Scientist: The target is a plasmid stabilization protein from Psychromonas: MSQVTIEYTETFSNSTDLAIMHLMRWNDELSVLDKVESTVDTFESAVNNNPLIYPVSPNLFDVAGISSIREANINGFKLLYEAEEQGEETLITALLLLGQKQSVKEQLTQHCLMYR

The starting binder is a nanobody: QVQLVESGGGLVQPGGSLRLSCAASGFDFDSIRLIFMGWFRQAPGQGLEAVAAIGGNGGDTYYADSVKGRFTISRDNSKNTLYLQMNSLRAEDTAVYYCAALVLETDRPPKLRTYWGQGTLVTVSS

Structure prediction before any mutation:
Amino acid sequence: MSQVTIEYTETFSNSTDLAIMHLMRWNDELSVLDKVESTVDTFESAVNNNPLIYPVSPNLFDVAGISSIREANINGFKLLYEAEEQGEETLITALLLLGQKQSVKEQLTQHCLMYR
Amino acid sequence: QVQLVESGGGLVQPGGSLRLSCAASGFDFDSIRLIFMGWFRQAPGQGLEAVAAIGGNGGDTYYADSVKGRFTISRDNSKNTLYLQMNSLRAEDTAVYYCAALVLETDRPPKLRTYWGQGTLVTVSS
């Protein structure tokens, strides 16, 4: 059985905080946190079983021609990640969590200011 | 090491035109993938505003509502240079304009990072 390691970047944490703050404008805090937690749990379960289960991100491919980043659509969130296989090990790196209703381009423009 | 250097700012009368350039250097394309480049501006006493952006492949563009139809973003990939053509300039366009690049750094672990230029001042005044 190949070993899967999942890492979460600072940009994933920052984008998750932004998504939570955005959704809390219309939803109670516990409900938002439960949905985000469920999204991460679903993601982890799926990629532990098959690291490549989610498709290459059409959004990053369309904007930048990047084919190394995959996009999991879970509970309306877009979770962007990379899977790198190294022999019997696979490293999963979660890069971004994007919100349910904003275009990816608009969200990436906003995140530019966060990565200074 | 990535560097962005803006040029082309200056004093211009209302209704005039100006072209900003952003020369990018130091990209190691083995370890860096460009997601987009863009122009941001900051007027005195105000926050930073996204003005225009273009995707890393040169196809997709974005414009703030306040500049649509007057500004055009473009990129010359052969010179690794970003441009902002500003037409029909207004006093409210007065700001420091910054070039920015959002990249995916592919070294382990991969991460997103933004590089910023130092800014170039545009003043629109009679």

Where do they meet?

Colleague: Numbering each chain sequentially, without an antibody scheme, the binder's framework, CDR1 and CDR3 cover a target helix bearing Leu108, Thr109, Cys112 and Leu113. CDR2 hydrogen-bonds to the target backbone around Val63, and CDR3 also reaches target Ile66, Ile69 and the strands carrying Glu84 and Leu96. All the structures and outcomes we discuss are computed predictions, plausible but untested by experiment.

Scientist: Call the best binder so far the parent sequence. If it acquires asparagine 57 to tryptophan, which way does binding move?

Colleague: Sharply downward, most likely. In CDR2, Asn57 hydrogen-bonds to the backbone of target Asp62 and Val63. A bulky indole probably cannot replace that small amide, though this design has no reliable pose to inspect. The parent sequence stays.

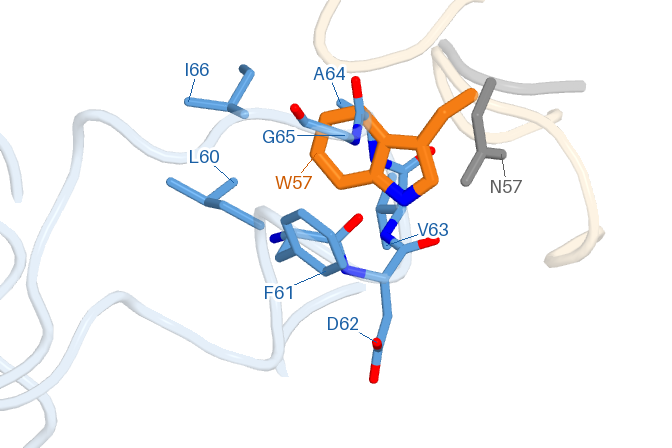
Asparagine 57 to tryptophan, overlaid on the parent pose near target Leu60 through Ile66, with the old side chain gray, the new one orange and target residues blue. Each close-up shows one of several predicted models, with close polar atoms joined by dashes; the discussion ignores those that don't recur across predictions.

Scientist: Is glycine 56 to leucine, with arginine 113 to methionine, harmful or helpful?

Colleague: Very harmful, the predictions suggest. Binder Gly56 pairs backbone to backbone with target Val63, while Arg113 in CDR3 only grazes target Tyr115. Leucine may crowd CDR2, but the placement is uncertain and neither mutation can be singled out.

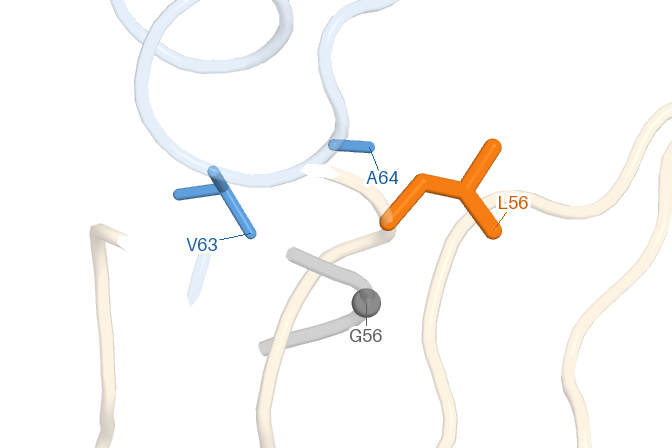
Glycine 56 to leucine, beside target Val63 and Ala64.

Scientist: Does phenylalanine 36 to leucine retain, exceed or fall short of the parent sequence's binding?

Colleague: It exceeds it by a wide predicted margin and is carried forward. In CDR1, Phe36 lies against target Leu108, Thr109 and Cys112, of which leucine keeps Leu108. Binder Tyr62 now meets target Glu106 and Thr109, although binder Pro110 leaves target Leu95. A smaller hydrophobic side chain may let the nanobody settle better against the helix.

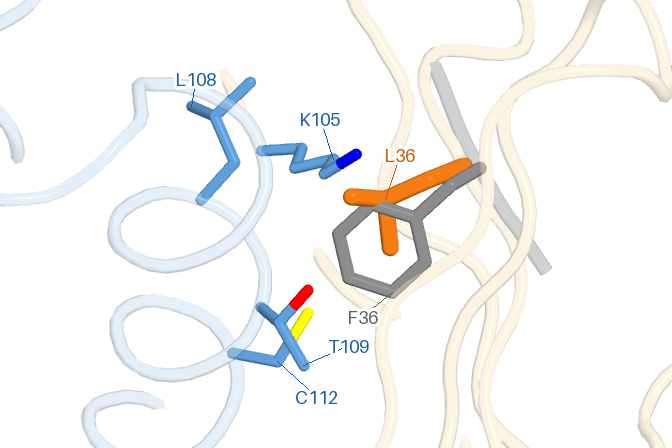
Phenylalanine 36 to leucine, with target Lys105, Leu108, Thr109 and Cys112.

Scientist: Is binding gained or reduced with isoleucine 35 to methionine and threonine 114 to phenylalanine?

Colleague: Greatly reduced, as modelled. Ile35 in CDR1 rests on target Ile66, and Thr114 in CDR3 on target Cys112. The longer chain or the ring could overfill its space, but no dependable pose emerges to show which.

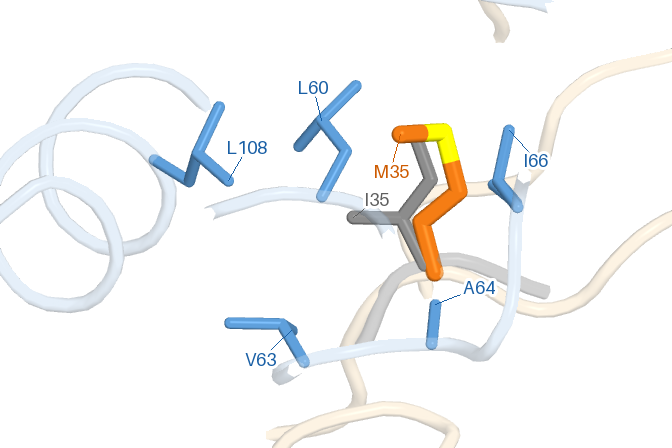
Isoleucine 35 to methionine, overlaid on the parent pose near target Val63, Ile66 and Leu108.

Scientist: What do glycine 56 to serine and arginine 108 to glutamine do to the strength of the complex?

Colleague: Nothing notable is predicted, so neither is kept. Serine preserves the backbone bond to target Val63 and adds a hydrogen bond to the backbone of target Ala64. In CDR3, glutamine trades arginine's salt bridge to target Glu84 and hydrogen bond to Gln86 for hydrogen bonds to target Glu82 and Glu84. Both mutations may be tolerated, or their effects may cancel.

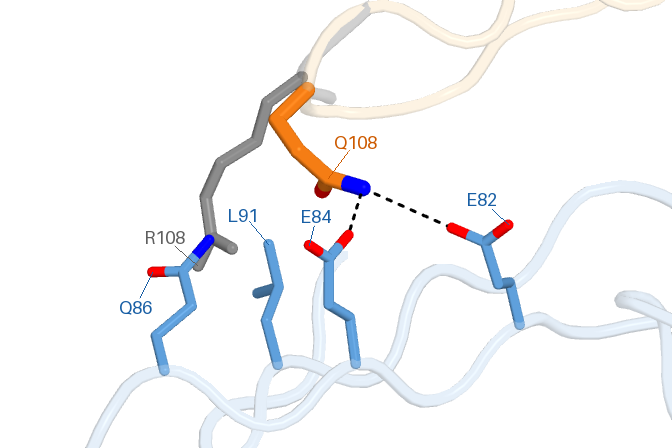
Arginine 108 to glutamine, with target Glu82, Glu84, Gln86 and Leu91.

Scientist: Suppose the parent sequence takes glycine 55 to asparagine and leucine 102 to phenylalanine. Where does binding go?

Colleague: Far down, by prediction. Binder Gly55 brushes target Val63, and Leu102 in CDR3 sits against target Leu108 and Cys112. Both mutations add bulk where room may be scarce, though without a credible pose that remains a guess.

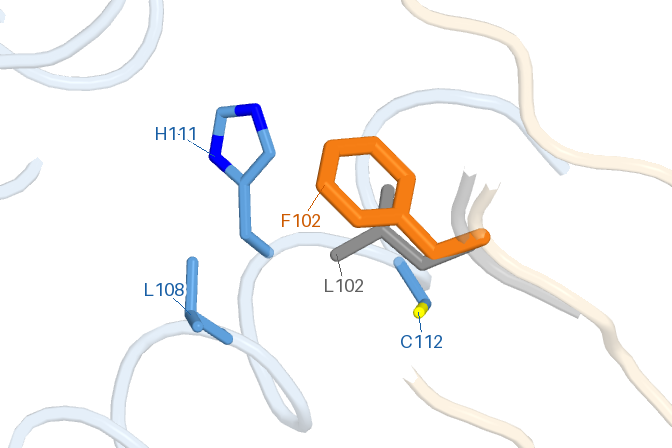
Leucine 102 to phenylalanine, overlaid on the parent pose near target Leu108, His111 and Cys112.

Scientist: Do glycine 56 to arginine and leucine 102 to aspartate help or harm?

Colleague: They are expected to do great harm, and the binder finds no convincing placement. Aspartate would put a charge against target Leu108 and Cys112, where shedding water is costly, while arginine might disturb the backbone bond to target Val63. Either could be responsible.

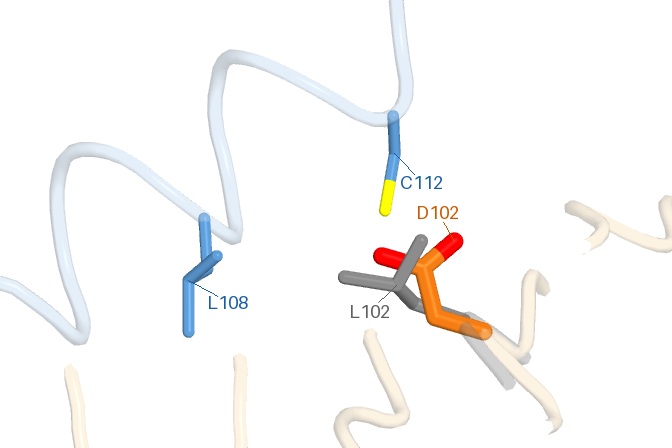
Leucine 102 to aspartate, overlaid on the parent pose near target Leu108 and Cys112.

Scientist: Does serine 31 to tyrosine match, beat or trail the parent sequence?

Colleague: It roughly matches it in predicted binding and is not adopted here. Neither side chain at this CDR1 position makes lasting contact with the target, which probably explains the indifference.

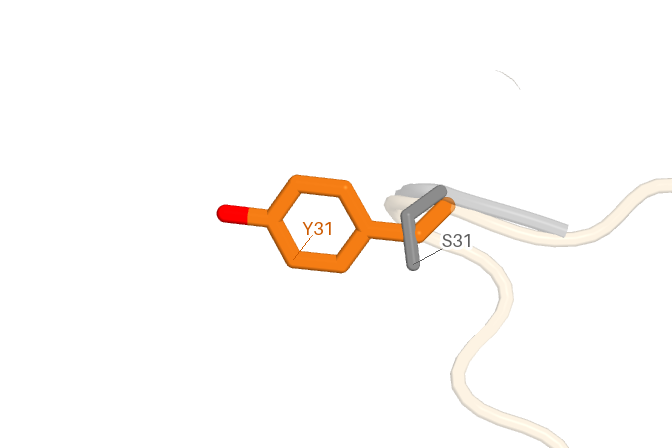
Serine 31 to tyrosine, with no target residue near enough to draw.

Scientist: Do we gain or lose binding with leucine 34 to glycine and tyrosine 62 to phenylalanine?

Colleague: The predicted loss is large, with no trustworthy pose. Binder Leu34 only skims target Ala64 and Ile66, but glycine could loosen CDR1. Binder Tyr62 lies on target Glu106 and Thr109 and hydrogen-bonds to Gln110, and phenylalanine lacks its hydroxyl. The two effects cannot be separated.

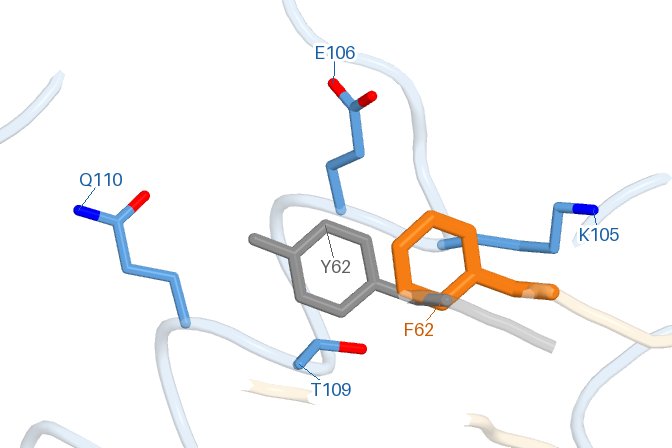
Tyrosine 62 to phenylalanine, with target Lys105, Glu106, Thr109 and Gln110.

Scientist: How does threonine 114 to glutamate affect the strength of the complex?

Colleague: It weakens the modelled complex. Glutamate keeps threonine's contact with target Cys112, adds target Tyr115 and hydrogen-bonds to target His111, so the contacts don't explain the loss. Partly burying a charge may cost more than they return.

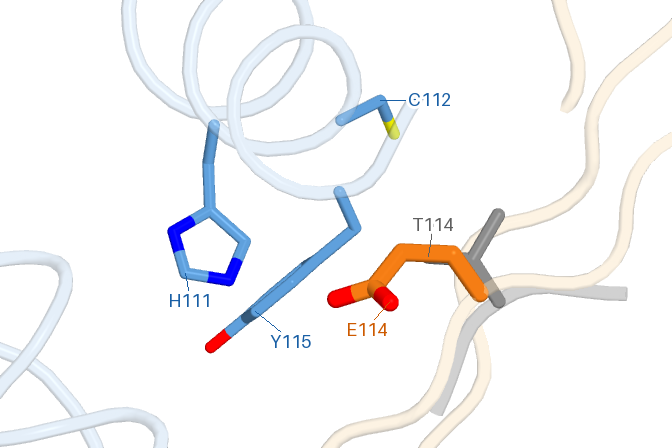
Threonine 114 to glutamate, with target His111, Cys112 and Tyr115.

Scientist: With isoleucine 35 to valine and threonine 61 to alanine, which direction would binding move?

Colleague: Upward, the predictions say, and both join the parent sequence. Valine exchanges isoleucine's packing against target Ile66 for light touches on target Leu60, Val63, Ala64, Ile66 and Leu108. In CDR2, a backbone hydrogen bond to target Lys105 passes from position 61 to Asp60, which loses its salt bridge to that lysine. These shifts don't clearly explain the gain or say which mutation earns it.

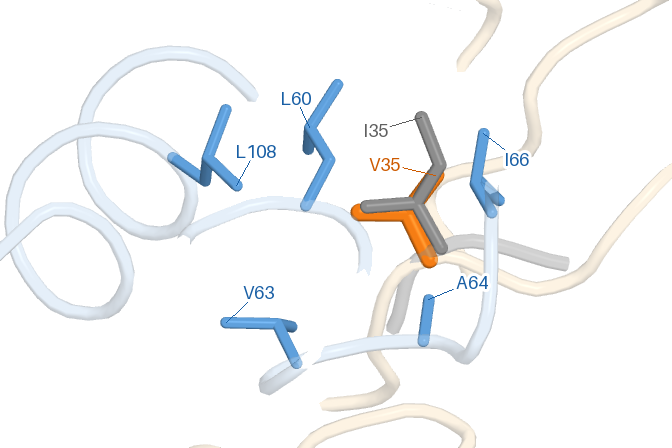
Isoleucine 35 to valine, with target Leu60, Val63, Ala64, Ile66 and Leu108.

Scientist: Is serine 31 to tyrosine, together with lysine 111 to arginine, harmful or helpful?

Colleague: Helpful, as computed, and both are carried forward. Binder Tyr31 still has no steady partner. In CDR3, Lys111 hardly reaches target Leu95, whereas arginine rests on target Thr9, and binder Trp116 gains a hydrogen bond to the backbone of target Tyr115. Since the tyrosine alone is neutral in an earlier parent sequence, arginine's broad, flat tip is the likelier cause.

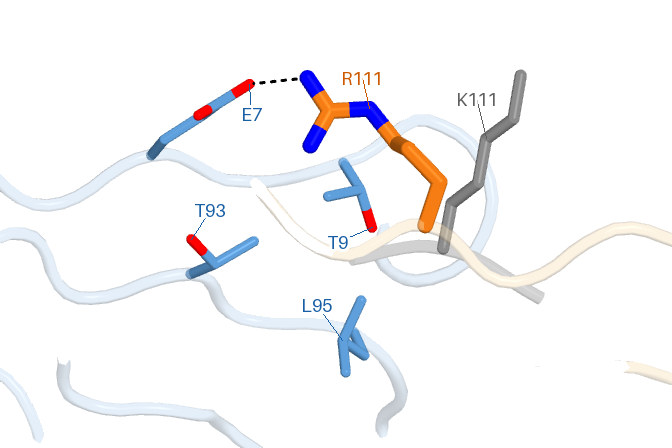
Lysine 111 to arginine, with target Glu7, Thr9, Thr93 and Leu95.

Scientist: Does the asparagine 57 to phenylalanine design retain, exceed or fall short of that binding?

Colleague: It is predicted to fall short. The main-chain bond to target Val63 survives and the ring lies on target Ala64 and Gly65, but asparagine's hydrogen bond, now to the backbone of target Phe61, disappears. Nonpolar contact seems a poor substitute here.

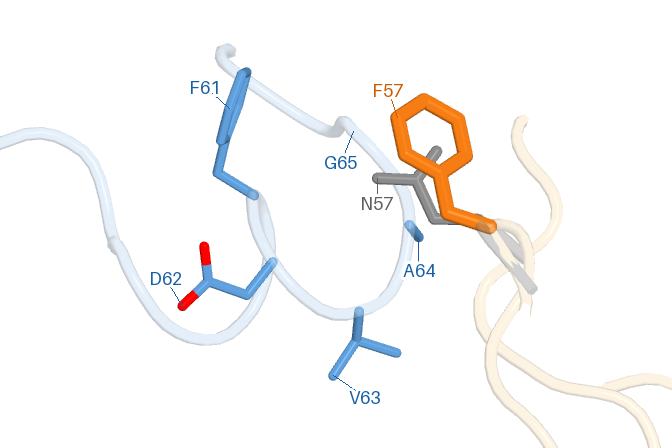
Asparagine 57 to phenylalanine, with target Phe61 through Gly65.

Scientist: Is binding gained or reduced with valine 35 to leucine and glycine 55 to asparagine?

Colleague: Heavily reduced in the predictions, with no settled pose. Leucine may fit poorly among the hydrophobic target residues around binder Val35, and asparagine may crowd target Val63 and Lys105. Both designs carrying Asn55 fare badly, but neither isolates it.

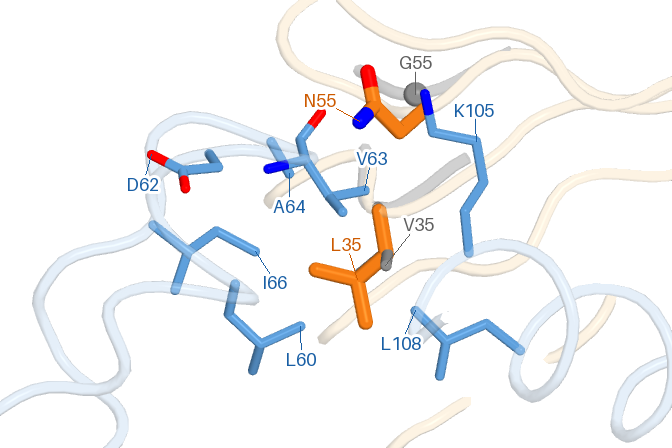
Valine 35 to leucine and glycine 55 to asparagine, overlaid on the parent pose near target Val63, Ile66, Lys105 and Leu108.

Scientist: What do alanine 53 to arginine and proline 109 to glutamate do to the complex?

Colleague: They weaken it greatly, as modelled. Ala53 in CDR2 sits against target Thr109. Arginine hydrogen-bonds there and forms a salt bridge with target Glu106, but binder Leu36 loses target Thr109 and binder Asn57 loses target Phe61. In CDR3, glutamate replaces a rigid, lightly touching proline and approaches target Glu7. Crowding, like-charge repulsion or a looser loop could outweigh the new bonds.

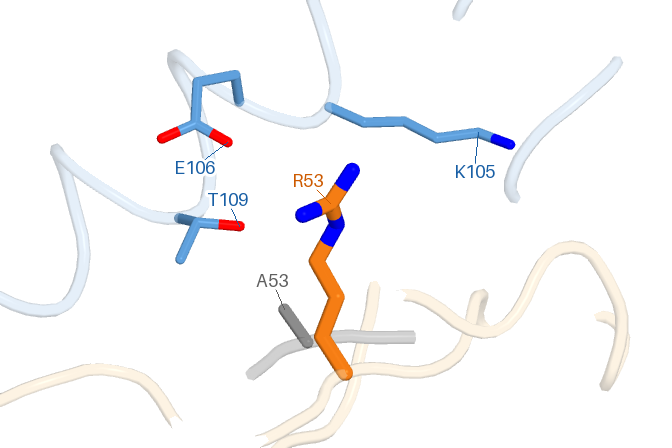
Alanine 53 to arginine, with target Lys105, Glu106 and Thr109.

Scientist: If the parent sequence acquires leucine 36 to phenylalanine and asparagine 57 to glycine, where does binding head?

Colleague: Steeply downward is the expectation. Phenylalanine regains target Cys112, but binder Ala53 comes off target Thr109. Glycine keeps the backbone bond to target Val63 while losing target Phe61 and Ala64. Both plausibly contribute, given the single mutations at these positions.

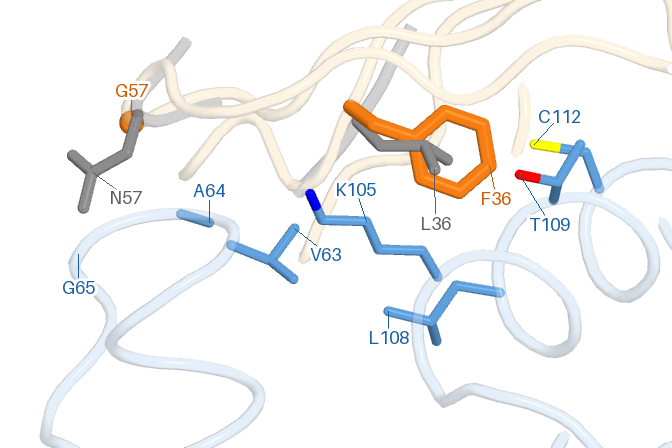
Asparagine 57 to glycine and leucine 36 to phenylalanine, with target Val63, Ala64, Leu108, Thr109 and Cys112.

Scientist: Is glycine 56 to phenylalanine helpful or harmful?

Colleague: Harmful, by prediction. The backbone bond to target Val63 holds and the ring meets target Ala64, yet binder Leu36 loses target Thr109, and framework Tyr98 loses target Arg116. Accommodating the ring may shift the binder at the expense of distant contacts.

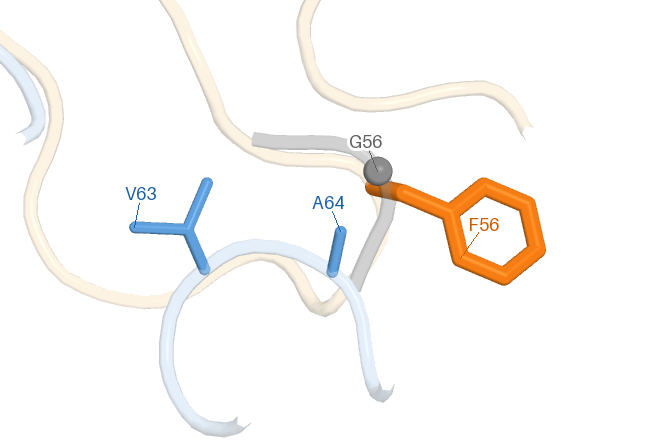
Glycine 56 to phenylalanine, beside target Val63 and Ala64.

Scientist: Do valine 35 to alanine and asparagine 57 to glutamine leave binding above, below or level with the parent sequence?

Colleague: Far below, as computed. Alanine no longer reaches target Leu60 or Leu108. Glutamine touches target Ala64 and Gly65 but misses the hydrogen bond to target Phe61. One side chain may be too short, the other too long, and their shares are unknown.

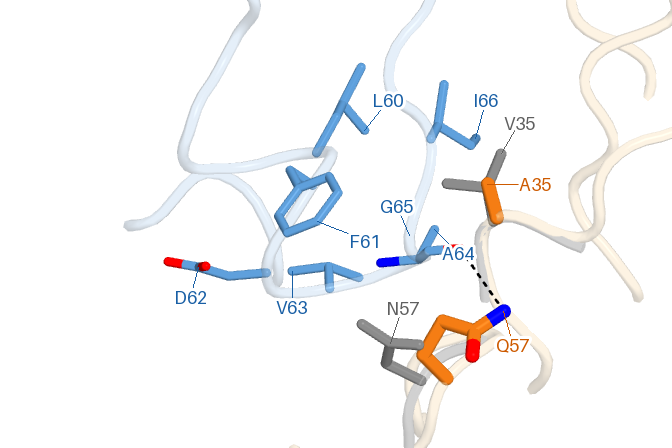
Asparagine 57 to glutamine and valine 35 to alanine, with target Leu60 through Ile66.

Scientist: Which design is best overall?

Colleague: The one combining phenylalanine 36 to leucine, isoleucine 35 to valine, threonine 61 to alanine, serine 31 to tyrosine and lysine 111 to arginine. Its interface is confidently modelled, and its predicted binding is far better than the starting binder's: QVQLVESGGGLVQPGGSLRLSCAASGFDFDYIRLVLMGWFRQAPGQGLEAVAAIGGNGGDAYYADSVKGRFTISRDNSKNTLYLQMNSLRAEDTAVYYCAALVLETDRPPRLRTYWGQGTLVTVSS

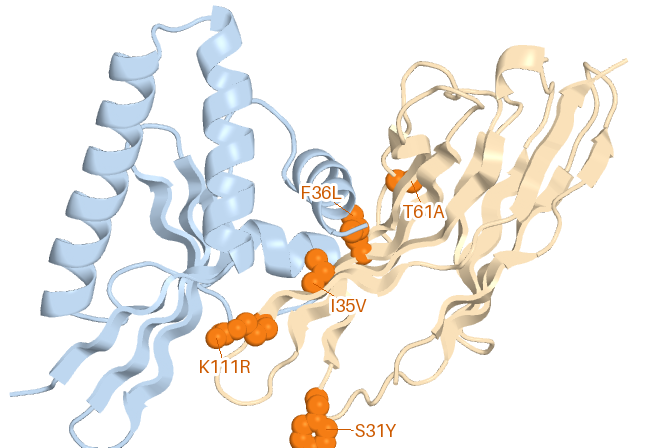
The whole final complex, with the target pale blue, the binder pale orange and side chains that differ from the start as orange spheres.

Scientist: So what does this target want from a binder?

Colleague: The predictions favor well-fitted hydrophobic cover from target Leu108 to Tyr115, supplied by binder Leu36, Phe40, Leu48, Ala53, Tyr62, Leu102 and Trp116. The clearest preferences there are leucine over phenylalanine at binder position 36 and neutral threonine over glutamate at 114.

Along the target backbone from Phe61 to Ala64, they favor a compact, hydrogen-bonding CDR2, with Asn57 and a small residue at 56. Nearby, binder Val35 is favored in combination with Ala61. In CDR3, Leu104 covers target Ile66 and Ile69, Pro110 and Leu112 lie on the strands, Arg108 offers target Glu84 a polar partner, and Arg111 probably helps at target Thr9.

They disfavor aromatic rings at binder positions 56 and 57. Less certainly, because the mutations come in pairs, they disfavor bulk at 53 and 55, a ring or charge at 102, and an acid near target Glu7. Extra contacts at one position often bring no predicted gain when the rest of the interface fits less well.